# Mutational analysis of a minibinder designed against BlaI

## Target and starting design

The target was the transcriptional regulator BlaI, a bacterial repressor of beta-lactamase genes. The binding site comprised a hairpin of two strands, together with nearby loops and helices.

Target sequence: MGQARPSELELQVLGVLWDRGPSPVREILEAMPDGKDRAYTTILSVLQVLEKKGLVRHTRLGQANVYHPKHKRGQVLGPMMKDLLRNAFGGSPARALQSLLDGADVRPGDLEEIRKVIAQAESDLKPEEGAV

Starting minibinder, 92 residues: QVYESDDPLANALLAFMASGGDLNVKIIVNGEEVTVREVLKENDVDSAIGIIEWAFRNEPEYLKEQGIDVSEENLEKVKKKLEELKEELKKQ

Predicted structure:
């Protein structure tokens, strides 16, 4: 069986769970990033599809079903980004970043945040000094 | 009781909280005894922490019915045990 990929709406629900932590359907509905008015059953159906795809679980505590992601954000999105980099950008993160900066609604504040991400990545690539 | 549900994570978390954070408590999964530690290793520990926090905030009467101390002291105690497990797993 191939890797199941989340739809756009499913990614929004996953994003809520990654940002908020485990949540019941009502809390997820209220936290949806686009602010659209949706039925409870719409979010429940999305969560059921995500559960069938193996991307979320729920845990029943009392009368509440609390949904949580099975995997961290990077475990889900990393392979998708890696495939995109390989297939569309020749394996070049710089080309992908340039394309993002050229085509997306990137604001000046976003550049400052990008600079912070780069600085963190540089720190993470340094050799471990305390491992010995 | 709770130890025999179809959701091993729910059972493991309830047993863990009721024991005051003992990862060596055993539950039944598919007819076999496994420790809470073993169940949590197969799951996202951050999600487990989040579920416990949610439950203490939103379902304290249910937790009391399960024999769980719902004090802030116990919440911090059980969270600390999970943070320790999380660090232990990073060494893999």
């Amino acid at each position: 069986m191939g890797q199941a990929r989340p739809s756009e709406l499913e990614l929004q629900v996953l994003g809520v769970l990654w940002d908020r932590g485990p949540s019941p359907v009502r809390e997820i509905l209220e936290a949806m990033p686009d602010g659209k008015d949706r039925a409870y059953t719409t979010i429940l159906s999305v969560l059921q599809v995500l559960e069938k795809k193996g991307l979320v679980r729920h845990t029943r505590l009392g009368q509440a079903n609390v949904y949580h992601p099975k995997h961290k954000r990077g475990q889900v999105l990393g392979p998708m980004m890696k495939d995109l980099l390989r297939n569309a950008f020749g394996g070049s993160p710089a080309r992908a970043l340039q394309s993002l900066l050229d085509g997306a609604d990137v604001r000046p504040g976003d550049l400052e945040e990008i600079r912070k991400v780069i600085a963190q990545a540089e720190s993470d690539l340094k050799p471990e000094e305390g491992a010995v | 009781q709770v130890y025999e549900s179809d959701d091993p994570l729910a059972n493991a978390l309830l047993a863990f909280m009721a024991s005051g954070g003992d990862l060596n408590v055993k539950i039944i999964v598919n007819g076999e005894e496994v420790t809470v530690r073993e169940v949590l290793k197969e799951n996202d520990v951050d999600s487990a922490i989040g579920i416990i926090e949610w439950a203490f905030r939103n379902e304290p009467e249910y937790l009391k019915e399960q024999g769980i101390d719902v004090s802030e002291e116990n919440l911090e105690k059980v969270k600390k045990k999970l943070e320790e497990l999380k660090e232990e797993l990073k060494k893999q």

All structures and effects on binding were computed, and none was measured. Each mutant was built on the best design available at that point, here called the working design, and compared with it.

## Helix 1 and the target's hairpin

The first mutant carried D7->L in binder helix 1, where the aspartate had only grazed target R57, H58, T59 and R60. With this mutation, the binder was predicted to bind much more loosely. No reliable bound structure emerged. Leucine may have been a poor match for this polar stretch, although the faint original contacts did not explain so large an effect.

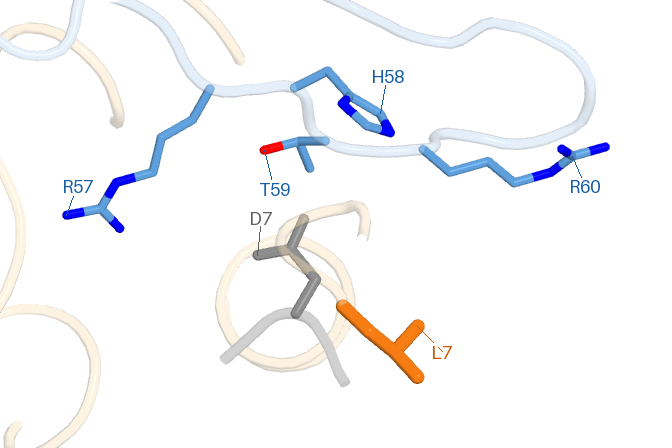
D7->L beside target R57, H58, T59 and R60, with the old side chain in gray, the new one in orange and target residues in blue. The close-ups each come from a single predicted structure, whose polar contacts are dashed; the text counts only contacts that most of the models share.

A10->P replaced a helix 1 alanine that lay just within reach of target T59 and R60. The predicted outcome was a loss of affinity. The proline did pack against target T59, but it lacks a backbone amide hydrogen and may have strained the helix.

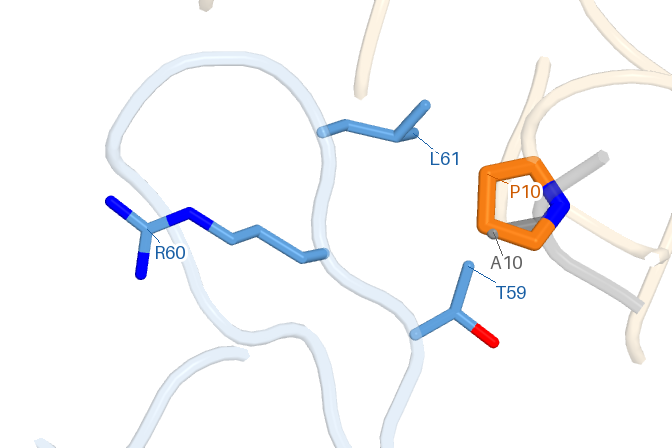
A10->P beside target T59, R60 and L61.

## Helix 3 and surrounding positions

I51->S altered a helix 3 isoleucine that rested against target P22, L61 and H68. The modelled interface was far less stable, and the binder could not be placed with confidence. A small, polar serine probably left unfilled the space between these two rings and the leucine.

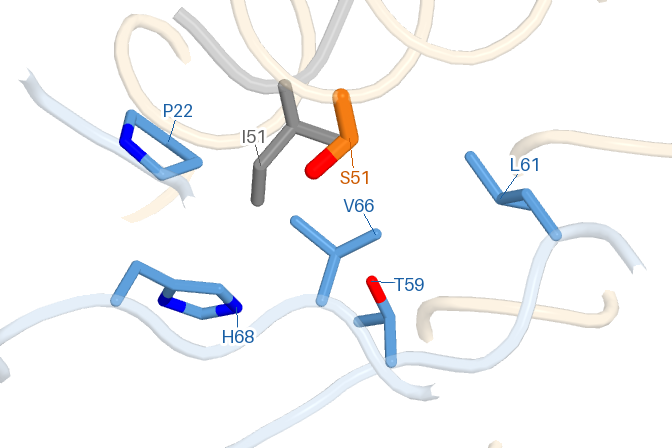
I51->S among target P22, T59, L61, V66 and H68.

The next mutant combined L9->D and D44->M. In helix 1, L9 had lightly contacted target R57, T59 and H68, while loop residue D44 had formed a salt bridge with target K72. This variant was expected to bind much less tightly than the working design. Its binding mode was uncertain. Methionine cannot form the salt bridge, and aspartate may have disturbed the packing of helix 1, but the two effects were not separated.

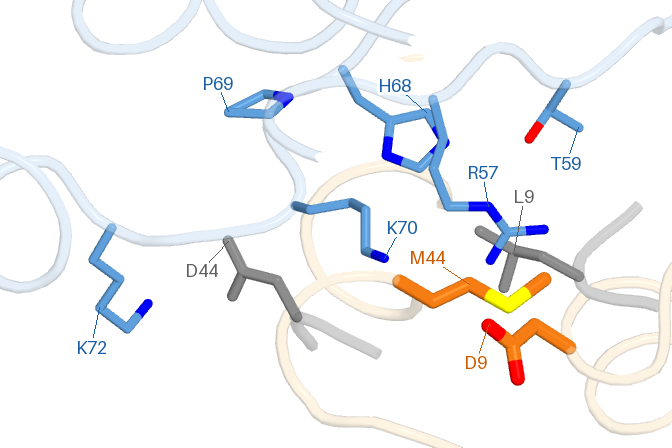
L9->D and D44->M laid onto the earlier design's pose, near target R57, T59, H68, P69 and K72.

S47->Y and I51->K were introduced together in helix 3. S47 had packed against target H68 and hydrogen-bonded to the backbone of target P69, while I51 had contacted target P22, L61 and H68. The mutant ranked far below the working design in predicted binding. No dependable complex was obtained. Either a bulky ring at a close polar contact or a charge in a largely nonpolar patch could have been responsible.

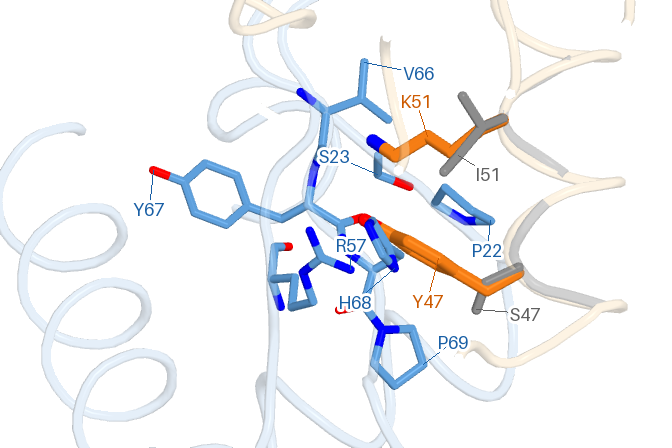
S47->Y and I51->K laid onto the earlier design's pose, near target P22, V66, H68 and P69.

G50->Y added a side chain to helix 3, where glycine had made only marginal contact with target P22. Predicted engagement with the target was severely impaired. The model found no convincing placement, possibly because the helix passed too close to the target to accommodate a ring.

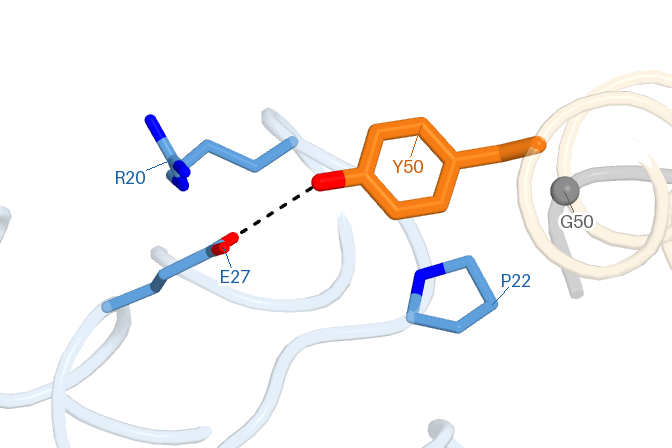
G50->Y near target R20, P22 and E27.

## Helix 1 and the binder's periphery

D7->F returned to the aspartate at the edge of target residues R57 to R60. This substitution was computed to loosen binding. The phenylalanine made no persistent contact with the target. Although the penalty was smaller than with leucine, both results suggested that this polar surface offered little to a hydrophobic side chain at binder position 7.

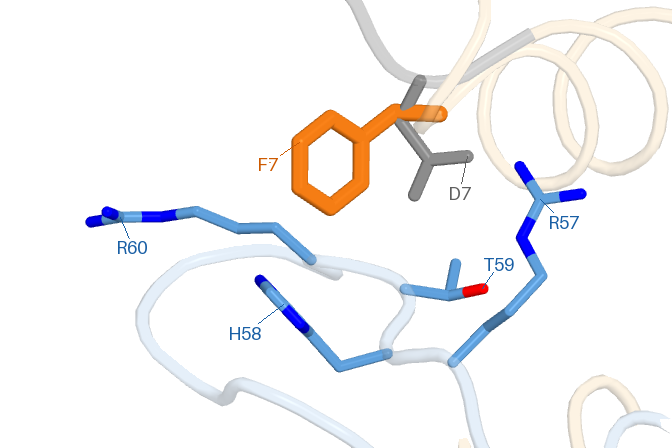
D7->F beside target R57, H58, T59 and R60.

T35->S in strand 2 was paired with K90->E in helix 5, and neither original residue had a stable contact with the target. The prediction was essentially no change in affinity. The new residues also stayed clear of the interface, which probably explained why even a charge reversal was tolerated. The pair was not retained.

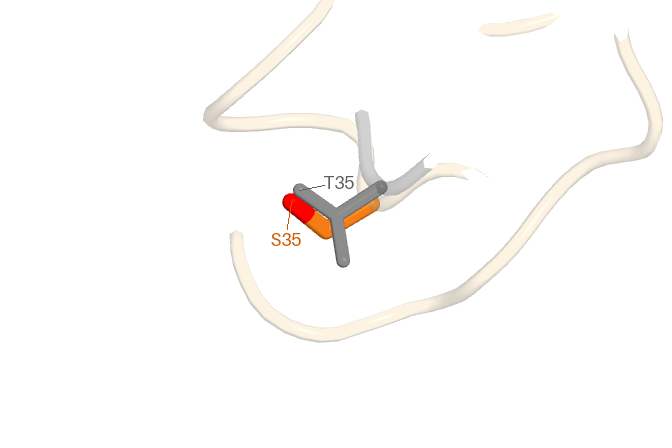
T35->S, with no target residue close enough to be drawn.

## Helices 3 and 4

Y62->Q changed a tyrosine in binder helix 4 that had lain against target L61 and G62, at the hairpin's turn. The predicted interface was greatly destabilized. No trustworthy bound arrangement remained. A flexible amide probably could not replace the broad face of a ring against a leucine and a glycine.

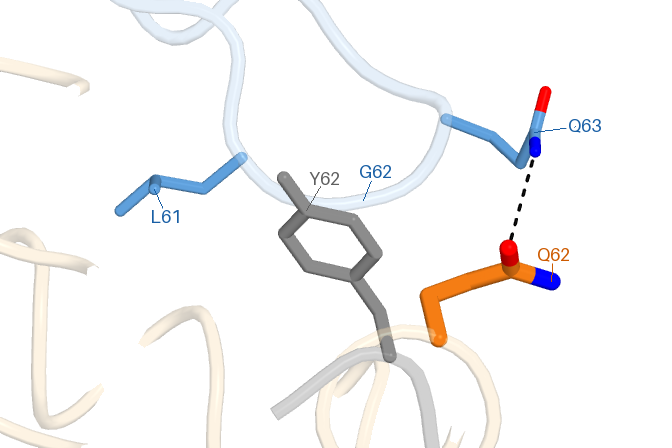
Y62->Q beside target L61, G62 and Q63.

Y62->S placed a much smaller residue at the same contact with target L61 and G62. The mutant was expected to bind far less tightly than the working design. Again, its position on the target was unresolved. Serine kept a hydroxyl but had neither the reach nor the packing surface of tyrosine, so a hydroxyl alone appeared insufficient.

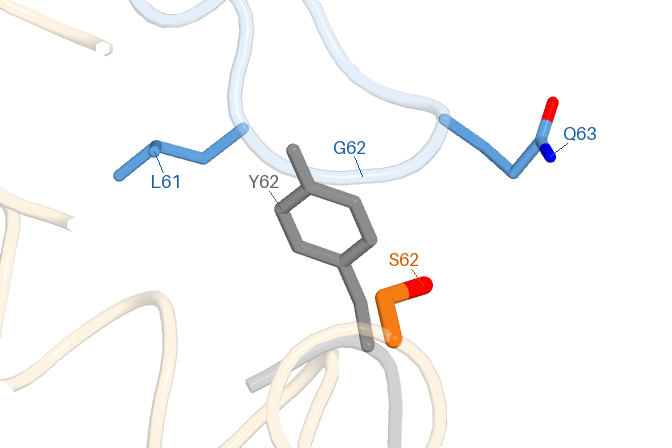
Y62->S beside target L61, G62 and Q63.

I51->K was then tested alone, replacing the isoleucine that met target P22, L61 and H68. As a predicted binder, it fell well below the working design by a large margin. It yielded no credible complex, showing that this mutation could do the damage without S47->Y. Together with the serine result, this suggested that the position needed nonpolar bulk.

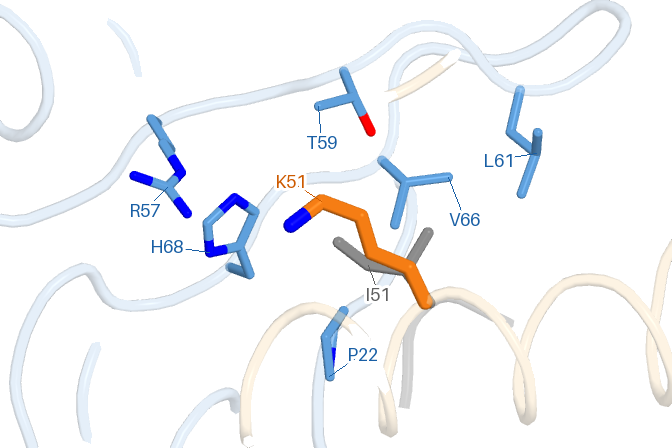
I51->K among target P22, L61, V66 and H68.

Another helix 3 mutant combined D46->Q with G50->Y. D46 had formed a salt bridge with target K72, and G50 had skimmed target P22. Modelled engagement was sharply reduced. The binder could not be positioned reliably. Glutamine removed the bridging charge, but G50->Y had caused a large predicted loss by itself, so the contribution of D46 remained unknown.

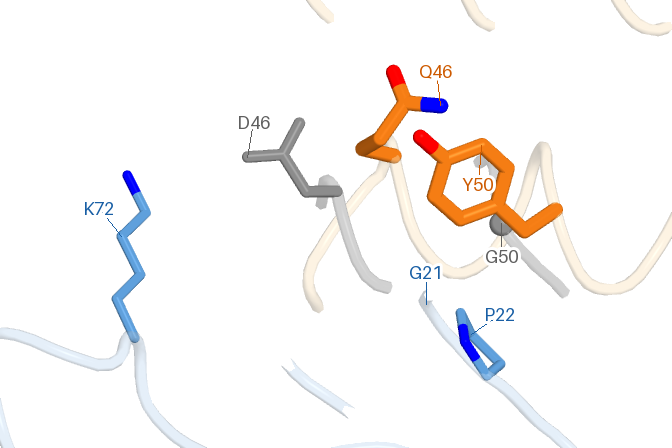
D46->Q and G50->Y near target G21, P22 and K72.

E42->D was combined with Y62->F. In helix 2, E42 had no lasting target contact, whereas binder Y62 had covered target L61 and G62. The resulting binder was predicted to bind more loosely. Phenylalanine preserved both packing contacts and D42 remained off the interface. The loss was milder than with glutamine or serine, consistent with the ring doing much of the work. The remaining deficit could have come from the missing hydroxyl or from aspartate's weaker preference for helices.

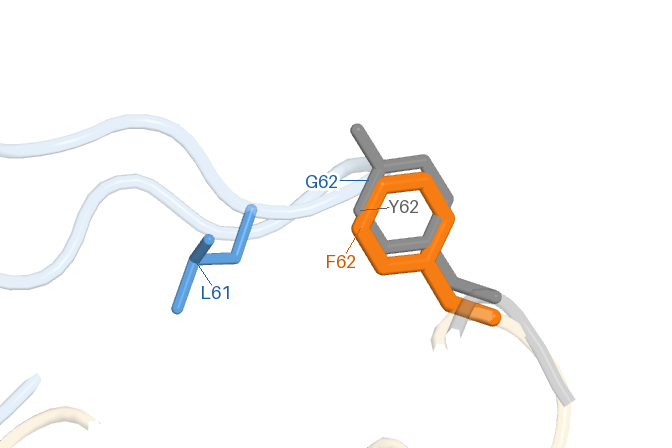
Y62->F beside target L61 and G62.

## The N-terminal segment

E4->Q in the binder's N-terminal loop was paired with D7->R. E4 had made no consistent target contact, and D7 had brushed target R57 to R60. The predicted outcome was a gain of affinity, and this mutant became the working design.

Q4 lightly touched target E51, R57 and H58, while R7 made no sustained contact. The main changes involved their neighbors: binder S5 packed against target H58, and binder D6 formed a salt bridge with target R57 and a backbone-to-backbone hydrogen bond with target H58. Binder N43 lost its hydrogen bond to target R57. Removing two acidic side chains may have let the segment settle along the target strand, but neither mutation could be credited individually.

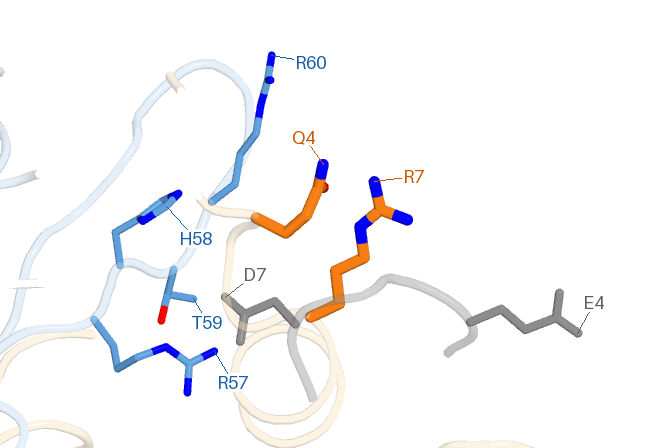
E4->Q and D7->R beside target R57, H58, T59 and R60.

## Helix 3 and the loop following it

S47->N was made in the new working design, at the serine that packed against target H68 and bonded to the backbone of target P69. The computed interface was more stable, and the mutation was carried forward. Asparagine kept both interactions and added a hydrogen bond to target H68. Its amide probably supplied extra reach without the bulk of the tyrosine tried earlier alongside I51->K.

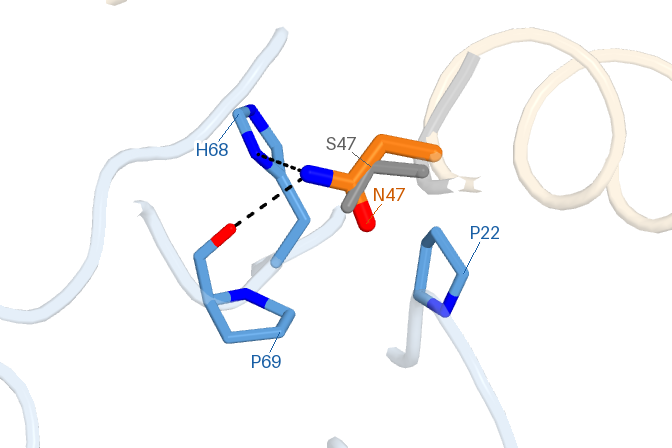
S47->N near target P22, H68 and P69.

E59->L altered a binder loop glutamate that had only glancing contact with target L61 and A64. This variant was expected to bind more tightly than the working design, and it was adopted. The leucine packed against target L61, plausibly suiting that nonpolar side chain better than a carboxylate had. Elsewhere, binder W54 gained packing against target E27 and binder Y62 gained a hydrogen bond to the backbone of target G62, while a backbone hydrogen bond from binder S5 to target H58 was lost.

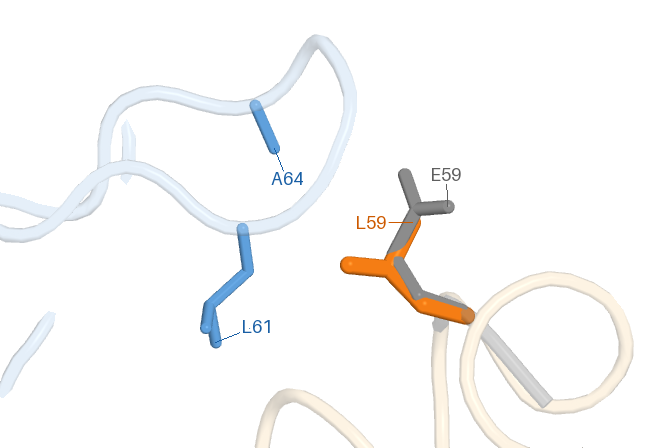
E59->L beside target L61 and A64.

## The resulting interface

The best design overall carried E4->Q, D7->R, S47->N and E59->L. Its complex was modelled with confidence, and its predicted binding was far better than that of the starting design.

Final sequence: QVYQSDRPLANALLAFMASGGDLNVKIIVNGEEVTVREVLKENDVDNAIGIIEWAFRNLPEYLKEQGIDVSEENLEKVKKKLEELKEELKKQ

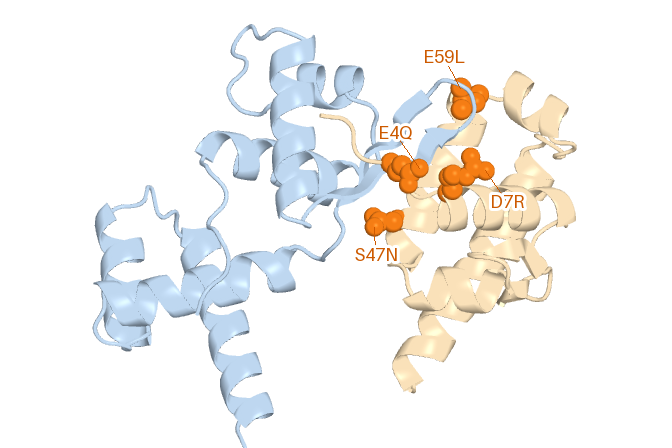
The whole final complex, with the target in pale blue, the binder in pale orange and the side chains that differ from the start as orange spheres.

The predictions favored nonpolar packing around the target's hairpin and nearby prolines. In the final model, binder L14, L59 and Y62 surrounded target L61, and binder I51 packed against target P22. Position 51 appeared to need a hydrophobic side chain, position 59 did better with leucine than glutamate, and position 62 called for an aromatic ring, with tyrosine the best tested. Binder W54, which was never mutated, covered target P24, E27, A64 and V66 and hydrogen-bonded to target E27.

Polar contacts bordered this patch. A compact amide was favored at binder position 47, against target H68 and the P69 backbone, although the added hydrogen bond to H68 was not evident in the final model. Binder D44 and D46 paired with target K72, but neither was tested alone. The binder's N-terminal segment, with the polar pair Q4 and R7, made backbone hydrogen bonds to target Q48, R57 and H58, and binder Y3 packed against target E51 and K52.

The predictions argued against hydrophobic residues at binder position 7, proline at 10, a bulky ring at 50, small polar or charged residues at 51, and loss of the ring at 62.